The target is the bacterial ribosomal silencing factor RsfS.

Target sequence: MKDPLLVCESALEDMKAQDVKVISLKDRGTYTDNLIVATGTSSTHVQSIADRIVEYLTKSGHIVDSIEGTPNNQWVIVDAGDVVVHVFQEEQRKLYNIEKLYVHDFDFDDDEKDAQGNLNAS

Starting nanobody, numbered sequentially along its chain: QVQLVETGGGLVQPGGSLRLSCTASGFTLTLMPMTWYRQAPGKQRELVAVIIPVPPLINYTDSVRGRFTISRDNTKNMVYLQMNSLKPEDTAVYYCNVGGIDSWGQGTQVTVSS

Predicted structure:
Amino acid sequence: MKDPLLVCESALEDMKAQDVKVISLKDRGTYTDNLIVATGTSSTHVQSIADRIVEYLTKSGHIVDSIEGTPNNQWVIVDAGDVVVHVFQEEQRKLYNIEKLYVHDFDFDDDEKDAQGNLNAS
Amino acid sequence: QVQLVETGGGLVQPGGSLRLSCTASGFTLTLMPMTWYRQAPGKQRELVAVIIPVPPLINYTDSVRGRFTISRDNTKNMVYLQMNSLKPEDTAVYYCNVGGIDSWGQGTQVTVSS
């Protein structure tokens, strides 16, 4: 089975997604190994990128757990477990700035233990 | 646009507890990263807690770690901040937000005083 990160990167390249950033979340107390953030040029392009990612993952034998997004396709999330892809239009990517939240250095040594415990309690 | 309303603030004695609620309207919060910030008089707004659902991550600033707990209820489209062992230094207006958006509601006042 092909590496799901490589599968997603291939789909992103083929669809000419912009500004693709891969963030490793290994050992961060989450189920996902890699988060990918990418930009589409329009709501139609964002949706087409997400569709191609789903198509390539499925053909490679990977399960896509969910596809979610804003109603106007300014932000679409493809969750495939070991890999998660966030596709934004540029304006929304800058506005929400979620990449910062994942890499923000609060005092990382203790935060991941709290995240696991608190996540289970909810 | 997302509209977020904070409730649950109040006056409480040191060592007390409060539970703040953040109610969303405009869309479903199931996949959105949610944050709590606070701003004390004369100070800059600071990030207190974050809960990110996809992929999952929860984080806190050091001054509240072990005392505050962020959680979410997807069925009610709400995010909570449980604040225990409150100290006078926790006195502030508390705000919830989606992601890192620089647009703020009215917030909810928490005052910890004897």

Every structure and effect here is computed rather than measured, with each design judged at its predicted binding interface.

## Step 1: CDR1

Does changing the binder's L to V at position 31 and P to D at position 33 leave binding intact?

Prediction: No, it impairs binding severely. The variant cannot be placed reliably. L31 lay against the target's E68 and I77, and P33 against its W75, I98 and L101. A charge probably suits that greasy patch poorly, though either change could be responsible.

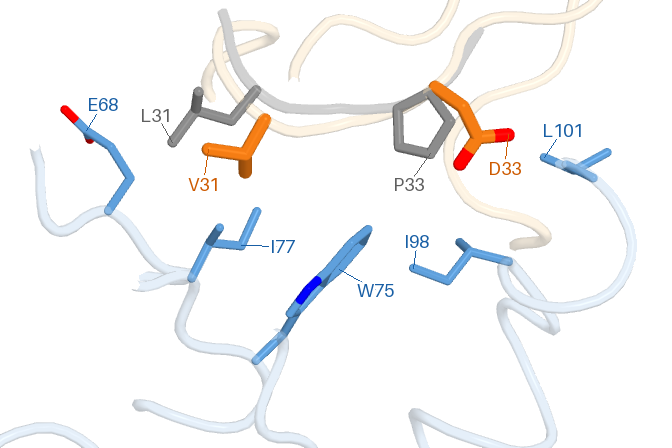
L to V at 31 and P to D at 33, laid onto the earlier pose near target E68, W75 and L101, with old side chains gray, new ones orange and target residues blue. Dashes in these pictures mark polar contacts in a single prediction; some don't hold up in repeat predictions, and the text doesn't count them.

## Step 2: CDR2

Does binding survive I to V at position 52 and P to I at position 56 intact?

Prediction: No, it weakens. The shorter V52 keeps the target's Y102 but loses its L101. I56 retains a backbone hydrogen bond to target T30 and adds target Y31, but the binder shifts and its G100 loses a backbone bond to target Y96.

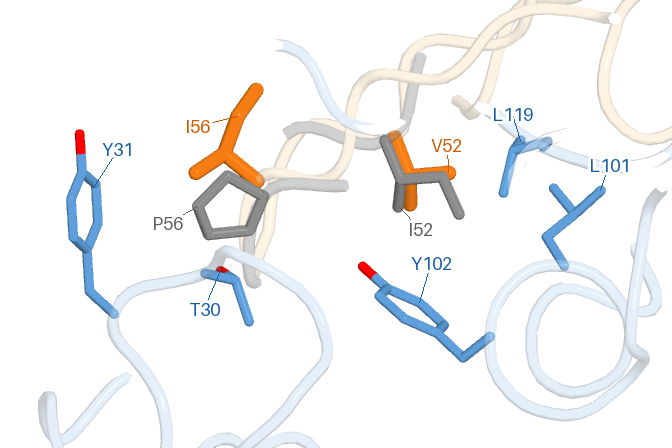
I to V at 52 and P to I at 56, with target T30, Y31, L101 and Y102.

## Step 3: CDR1 and CDR2

Is L to Y at position 31, with I to P at position 52, bad news for binding?

Prediction: Yes, binding suffers badly. No dependable pose emerges. I52 had covered the target's L101 and Y102; proline offers less reach and may distort the loop, though the bulky tyrosine could also contribute.

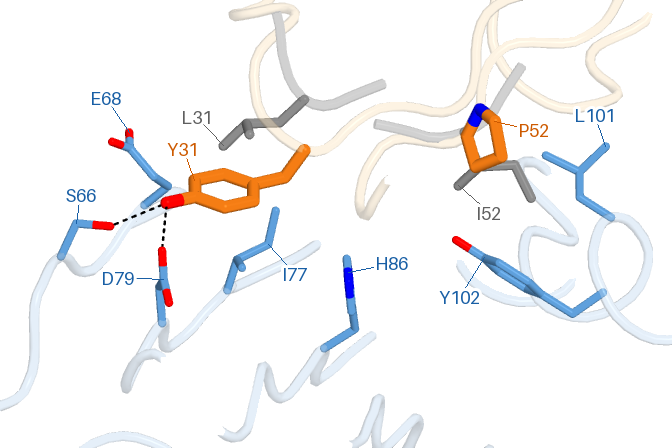
L to Y at 31 and I to P at 52, with target E68, I77, L101 and Y102.

## Step 4: CDR1 and CDR2

Do M to L at position 32 and P to G at position 56 leave binding intact?

Prediction: Yes, essentially untouched. Leucine meets the target's W75 as methionine did. G56 gives up the bond to target T30, but the binder resettles, bringing V50 against target L101 and V98 against target Y96. Gains seem to balance losses, and the starting design remains the running best.

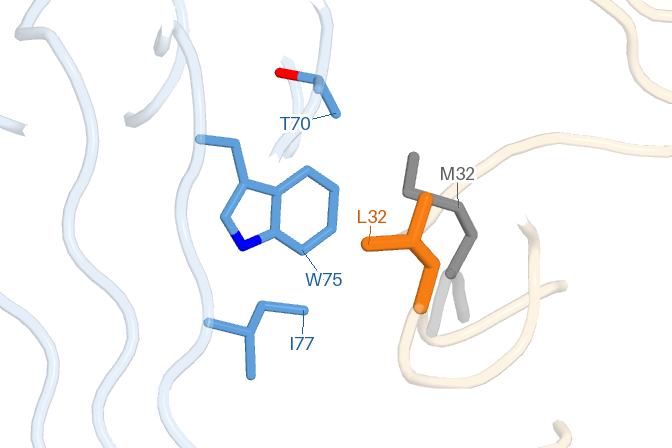
M to L at 32, with target T70, W75 and I77.

## Step 5: CDR2 and CDR3

Does binding survive V to I at position 54 and G to D at position 100 intact?

Prediction: Yes, and it improves. I54 keeps valine's contacts with the target's I77 and D79 and its backbone bonds to H86 and Y102. Position 100 trades a backbone bond with target Y96 for a salt bridge with target K100. That charge pairing plausibly helps, though its share is unknown. Both changes enter the running best.

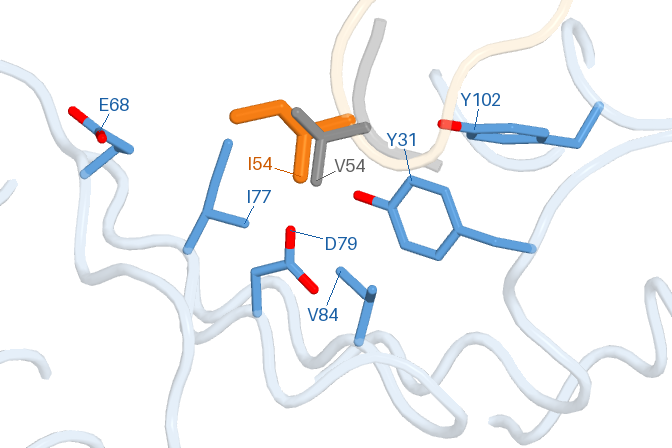
V to I at 54, with target I77, D79, V84 and Y102.

## Step 6: CDR2

Is P to M at position 55, with P to L at position 56, bad news for binding?

Prediction: Yes, very bad news. The variant finds no trustworthy placement. P55 had nestled among the target's L25, Y31, T32, V84 and Y102, while P56 bonded to its T30. Removing both rigid prolines may cost the loop its shape.

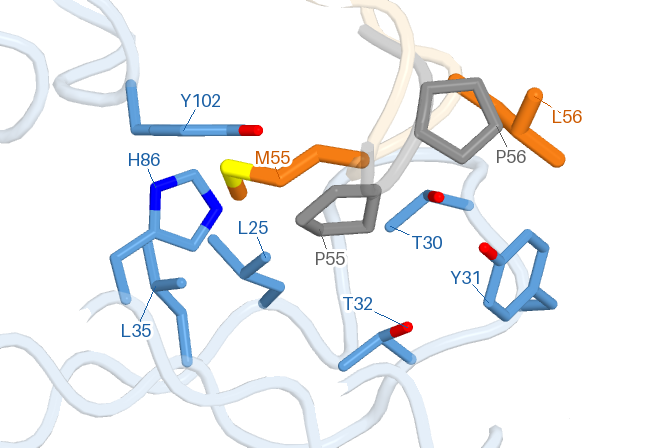
P to M at 55 and P to L at 56, laid onto the earlier pose near target L25, T30, Y31 and Y102.

## Step 7: CDR1 and CDR2

Do L to P at position 31 and I to R at position 52 leave binding intact?

Prediction: No, they impair it greatly. Position 31 moves from the target's E68 to its I77. R52 hydrogen-bonds to the backbone of target L101, but loses isoleucine's nonpolar contact there, which this patch may prefer. The binder's L57 also leaves target Y102.

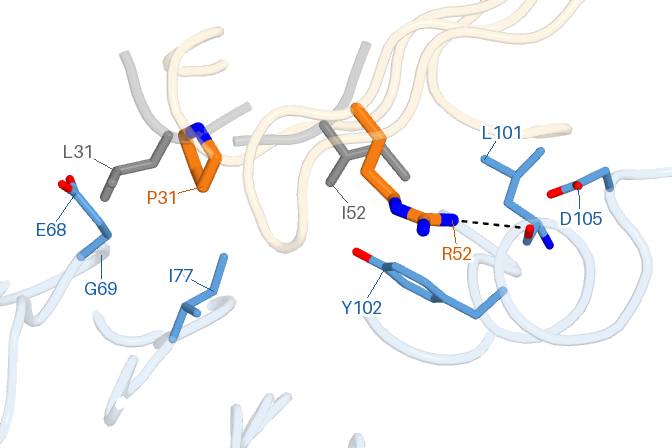
I to R at 52 and L to P at 31, with target E68, I77, L101 and Y102.

## Step 8: CDR1

Does binding survive T to S at position 30 and M to A at position 32 intact?

Prediction: Yes, and it strengthens. Neither residue at 30 holds the target steadily, and A32 only grazes the W75 that methionine leaned on. The binder shifts and its I54 reaches target E68. Smaller side chains may allow better seating, but the contacts leave the cause unclear. Both changes are carried forward.

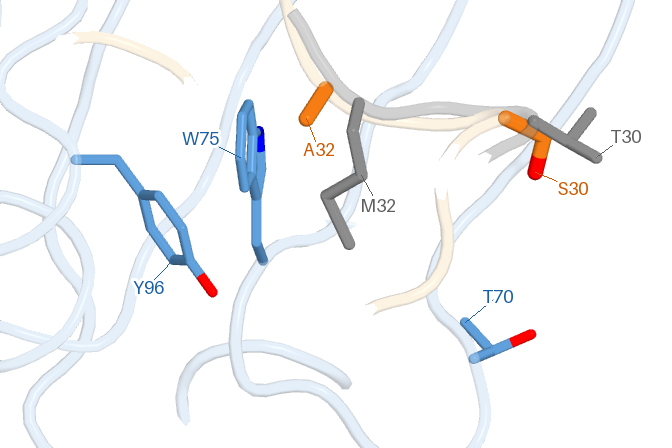
M to A at 32 and T to S at 30, with target T70, W75 and Y96.

## Step 9: CDR2

Is L to R at position 57, with N to L at position 59, bad news for binding?

Prediction: Yes, binding suffers. R57 bonds to the backbone of the target's R28, which leucine only brushed, although this brings two positive side chains together. L59 loses asparagine's contact with target F106, and the binder's P56 releases target T30.

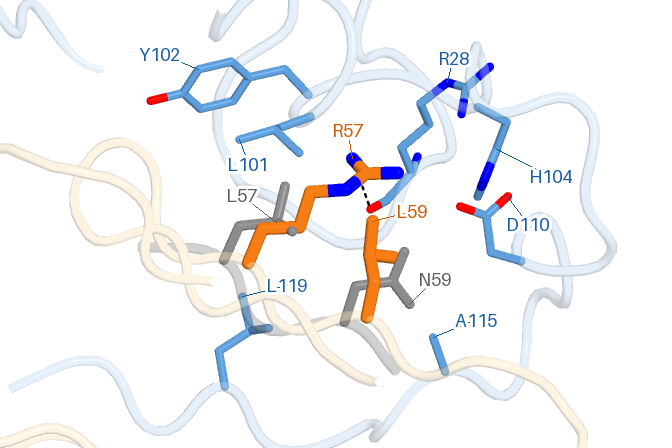
L to R at 57 and N to L at 59, with target R28, L101 and Y102.

## Step 10: CDR2

Do I to V at position 54 and L to A at position 57 leave binding intact?

Prediction: No, they impair it sharply. V54 keeps the target's D79 and gains V84, but loses E68 and I77. Position 57 goes from skimming target R28 to skimming Y102. Trimming both side chains may leave this loop too little nonpolar surface.

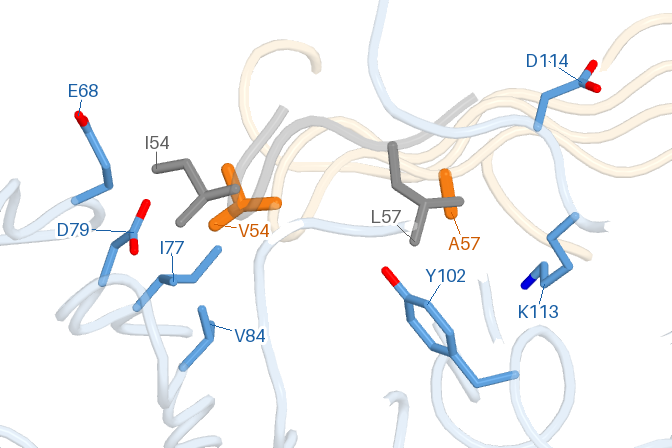
I to V at 54 and L to A at 57, with target E68, I77, D79, V84 and Y102.

## Step 11: CDR1 and CDR2

Does binding survive F to L at position 27 and P to N at position 55 intact?

Prediction: No, it weakens greatly. L27 loses phenylalanine's contact with the target's Y96. Polar N55 keeps target Y31 but not T32 or V84, and neighboring P56 comes away too. Either lost ring could matter.

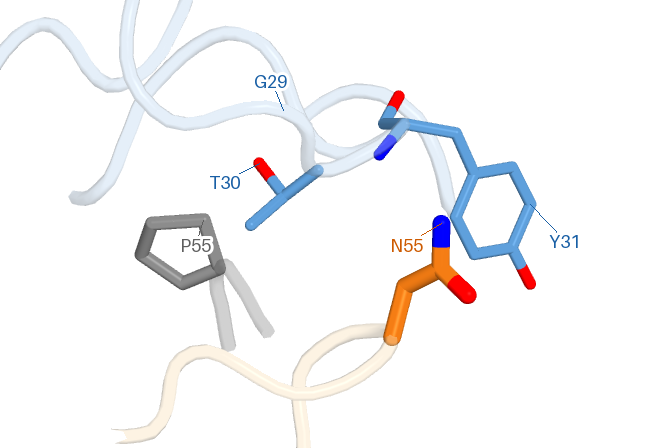
P to N at 55, with the old binder laid onto the new pose near target G29, T30 and Y31.

## Step 12: CDR1 and CDR3

Is L to F at position 31, with D to Y at position 100, bad news for binding?

Prediction: Yes, binding falls. F31 extends beyond the target's E68 and G69 to T70, W75 and I77. Y100 rests against target K100 and L101 but cannot form the salt bridge. The extra aromatic surface apparently fails to repay that loss.

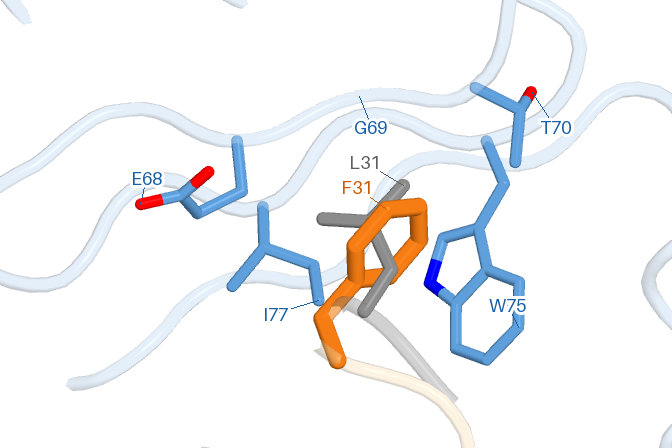
L to F at 31, with target E68, G69, T70, W75 and I77.

## Step 13: CDR1 and CDR2

Do F to M at position 27 and P to H at position 55 leave binding intact?

Prediction: No, they impair it severely. M27 moves from the target's Y96 to W75. H55 leaves proline's site at target Y31, T32 and V84, only grazing D33, G81 and D82. New CDR1 bonds to target E68 do not appear to compensate.

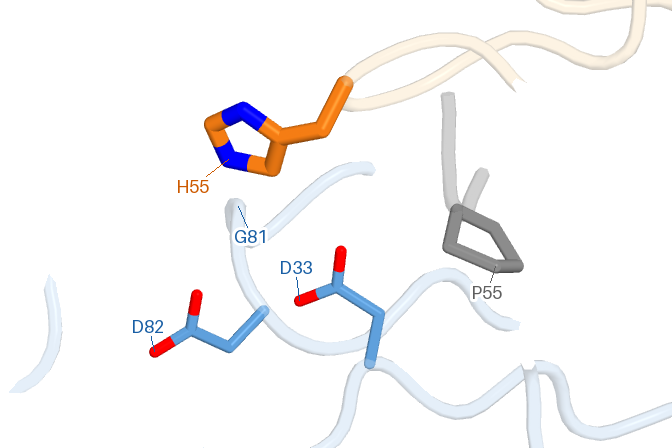
P to H at 55, with the old binder laid onto the new pose near target D33, G81 and D82.

## Step 14: CDR2 and CDR3

Does binding survive I to T at position 54 and G to V at position 99 intact?

Prediction: No, it weakens sharply. T54 loses the target's E68 but keeps I77 and D79 and makes backbone bonds to H86 and Y102. V99 reaches target W75, whereas glycine brushed Y96 and L101. These contacts hardly explain the drop; a polar 54 or a crowded 99 might.

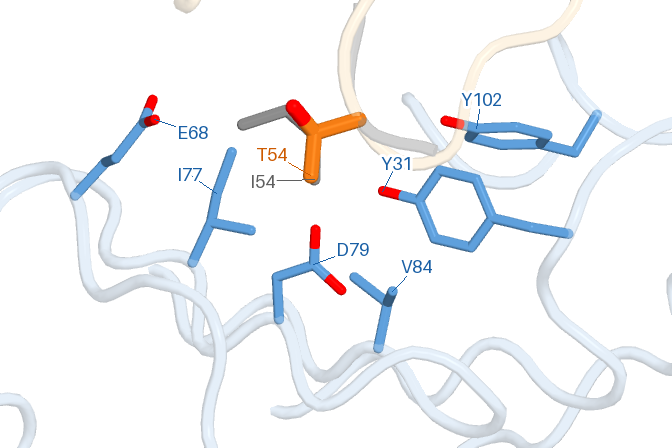
I to T at 54, with target E68, I77, D79 and Y102.

## Step 15: CDR3

Is V to F at position 98, with I to T at position 101, bad news for binding?

Prediction: Yes, binding declines. F98 meets the target's Y96 as valine did, and T101 adds Y96 to isoleucine's contact with target L95. The binder shifts, perhaps to accommodate the ring, but no lost contact accounts for the result.

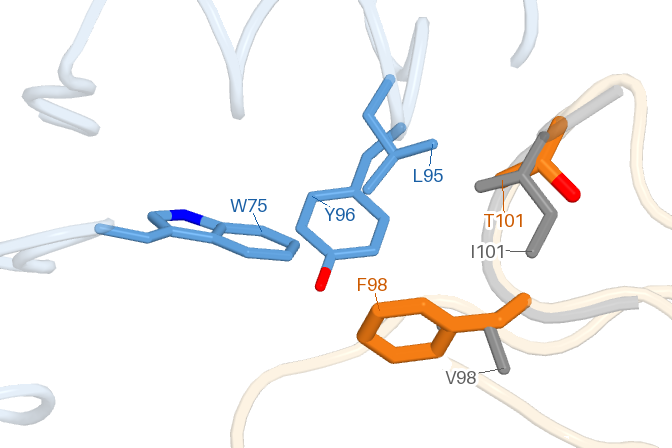
I to T at 101 and V to F at 98, with target W75, L95 and Y96.

## Step 16: CDR1 and CDR3

Do L to G at position 31 and I to L at position 101 leave binding intact?

Prediction: Yes, about unchanged. G31 replaces leucine's contacts at the target's E68 and G69 with a backbone bond to E68, and the new leucine touches target L95 and Y96. The binder's L29 gains target E68 and W75 while its I54 loses E68 and I77, seemingly an even trade. Neither change is kept.

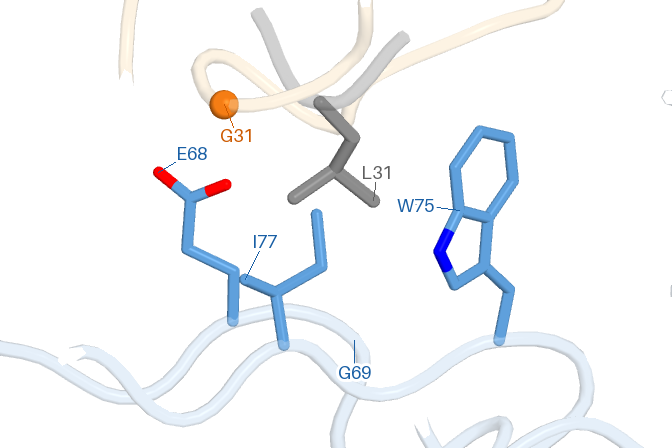
L to G at 31, with target E68, G69, W75 and I77.

## Step 17: CDR1 and CDR3

Does binding survive M to R at position 34 and I to T at position 101 intact?

Prediction: Yes, and it improves greatly. Position 34 makes no lasting target contact before or after. T101 again touches the target's L95 and Y96, and the binder's L29 settles against target E68, W75 and I77. Since T101 also appeared in the weaker step 15 design, R34 may help indirectly, but neither change is tested alone. Both are kept.

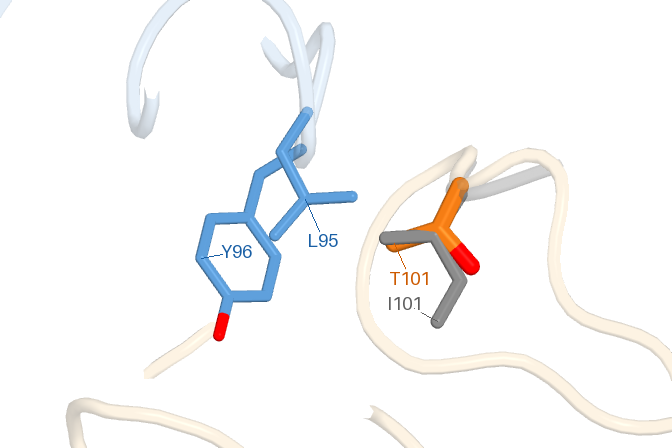
I to T at 101, with target L95 and Y96.

## What this target wants

The step 17 design is the overall best, predicted to bind far better than the start: QVQLVETGGGLVQPGGSLRLSCTASGFTLSLAPRTWYRQAPGKQRELVAVIIPIPPLINYTDSVRGRFTISRDNTKNMVYLQMNSLKPEDTAVYYCNVGDTDSWGQGTQVTVSS

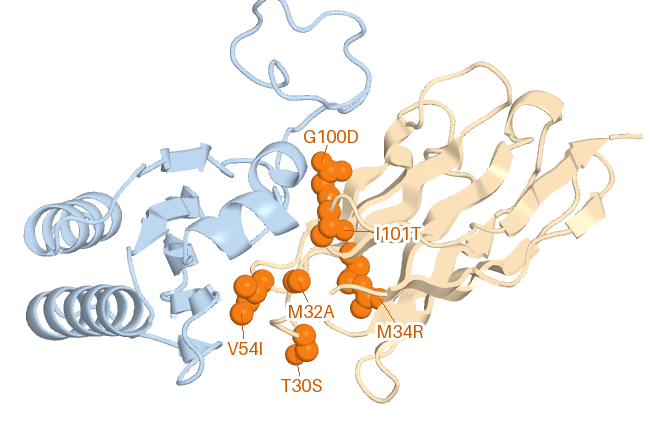
The final complex, with the target pale blue, the binder pale orange and side chains that differ from the start as orange spheres.

The predictions favor a largely nonpolar binder face, although paired changes leave individual preferences tentative. In CDR1, they favor F27 against target Y96, L29 against target W75 and I77, a small residue at 32, and P33 among target W75, I98 and L101.

In CDR2, they favor isoleucine at 52 for target Y102 and at 54 for target D79 and V84, a rigid P55 by target Y31 and T32, and leucine at 57. The binder's L47, V50, N59 and T61 surround target F106.

In CDR3, they favor an acidic residue at 100 to pair with target K100, and modest side chains at 98 and 101 beside target Y96. T101 does best in company with R34.

The predictions argue against charge at 33 or 52, shortening 52 or 54, replacing F27 or P55, and adding aromatic bulk at 31, 98 or 100. Extra contacts alone do not reliably improve predicted binding.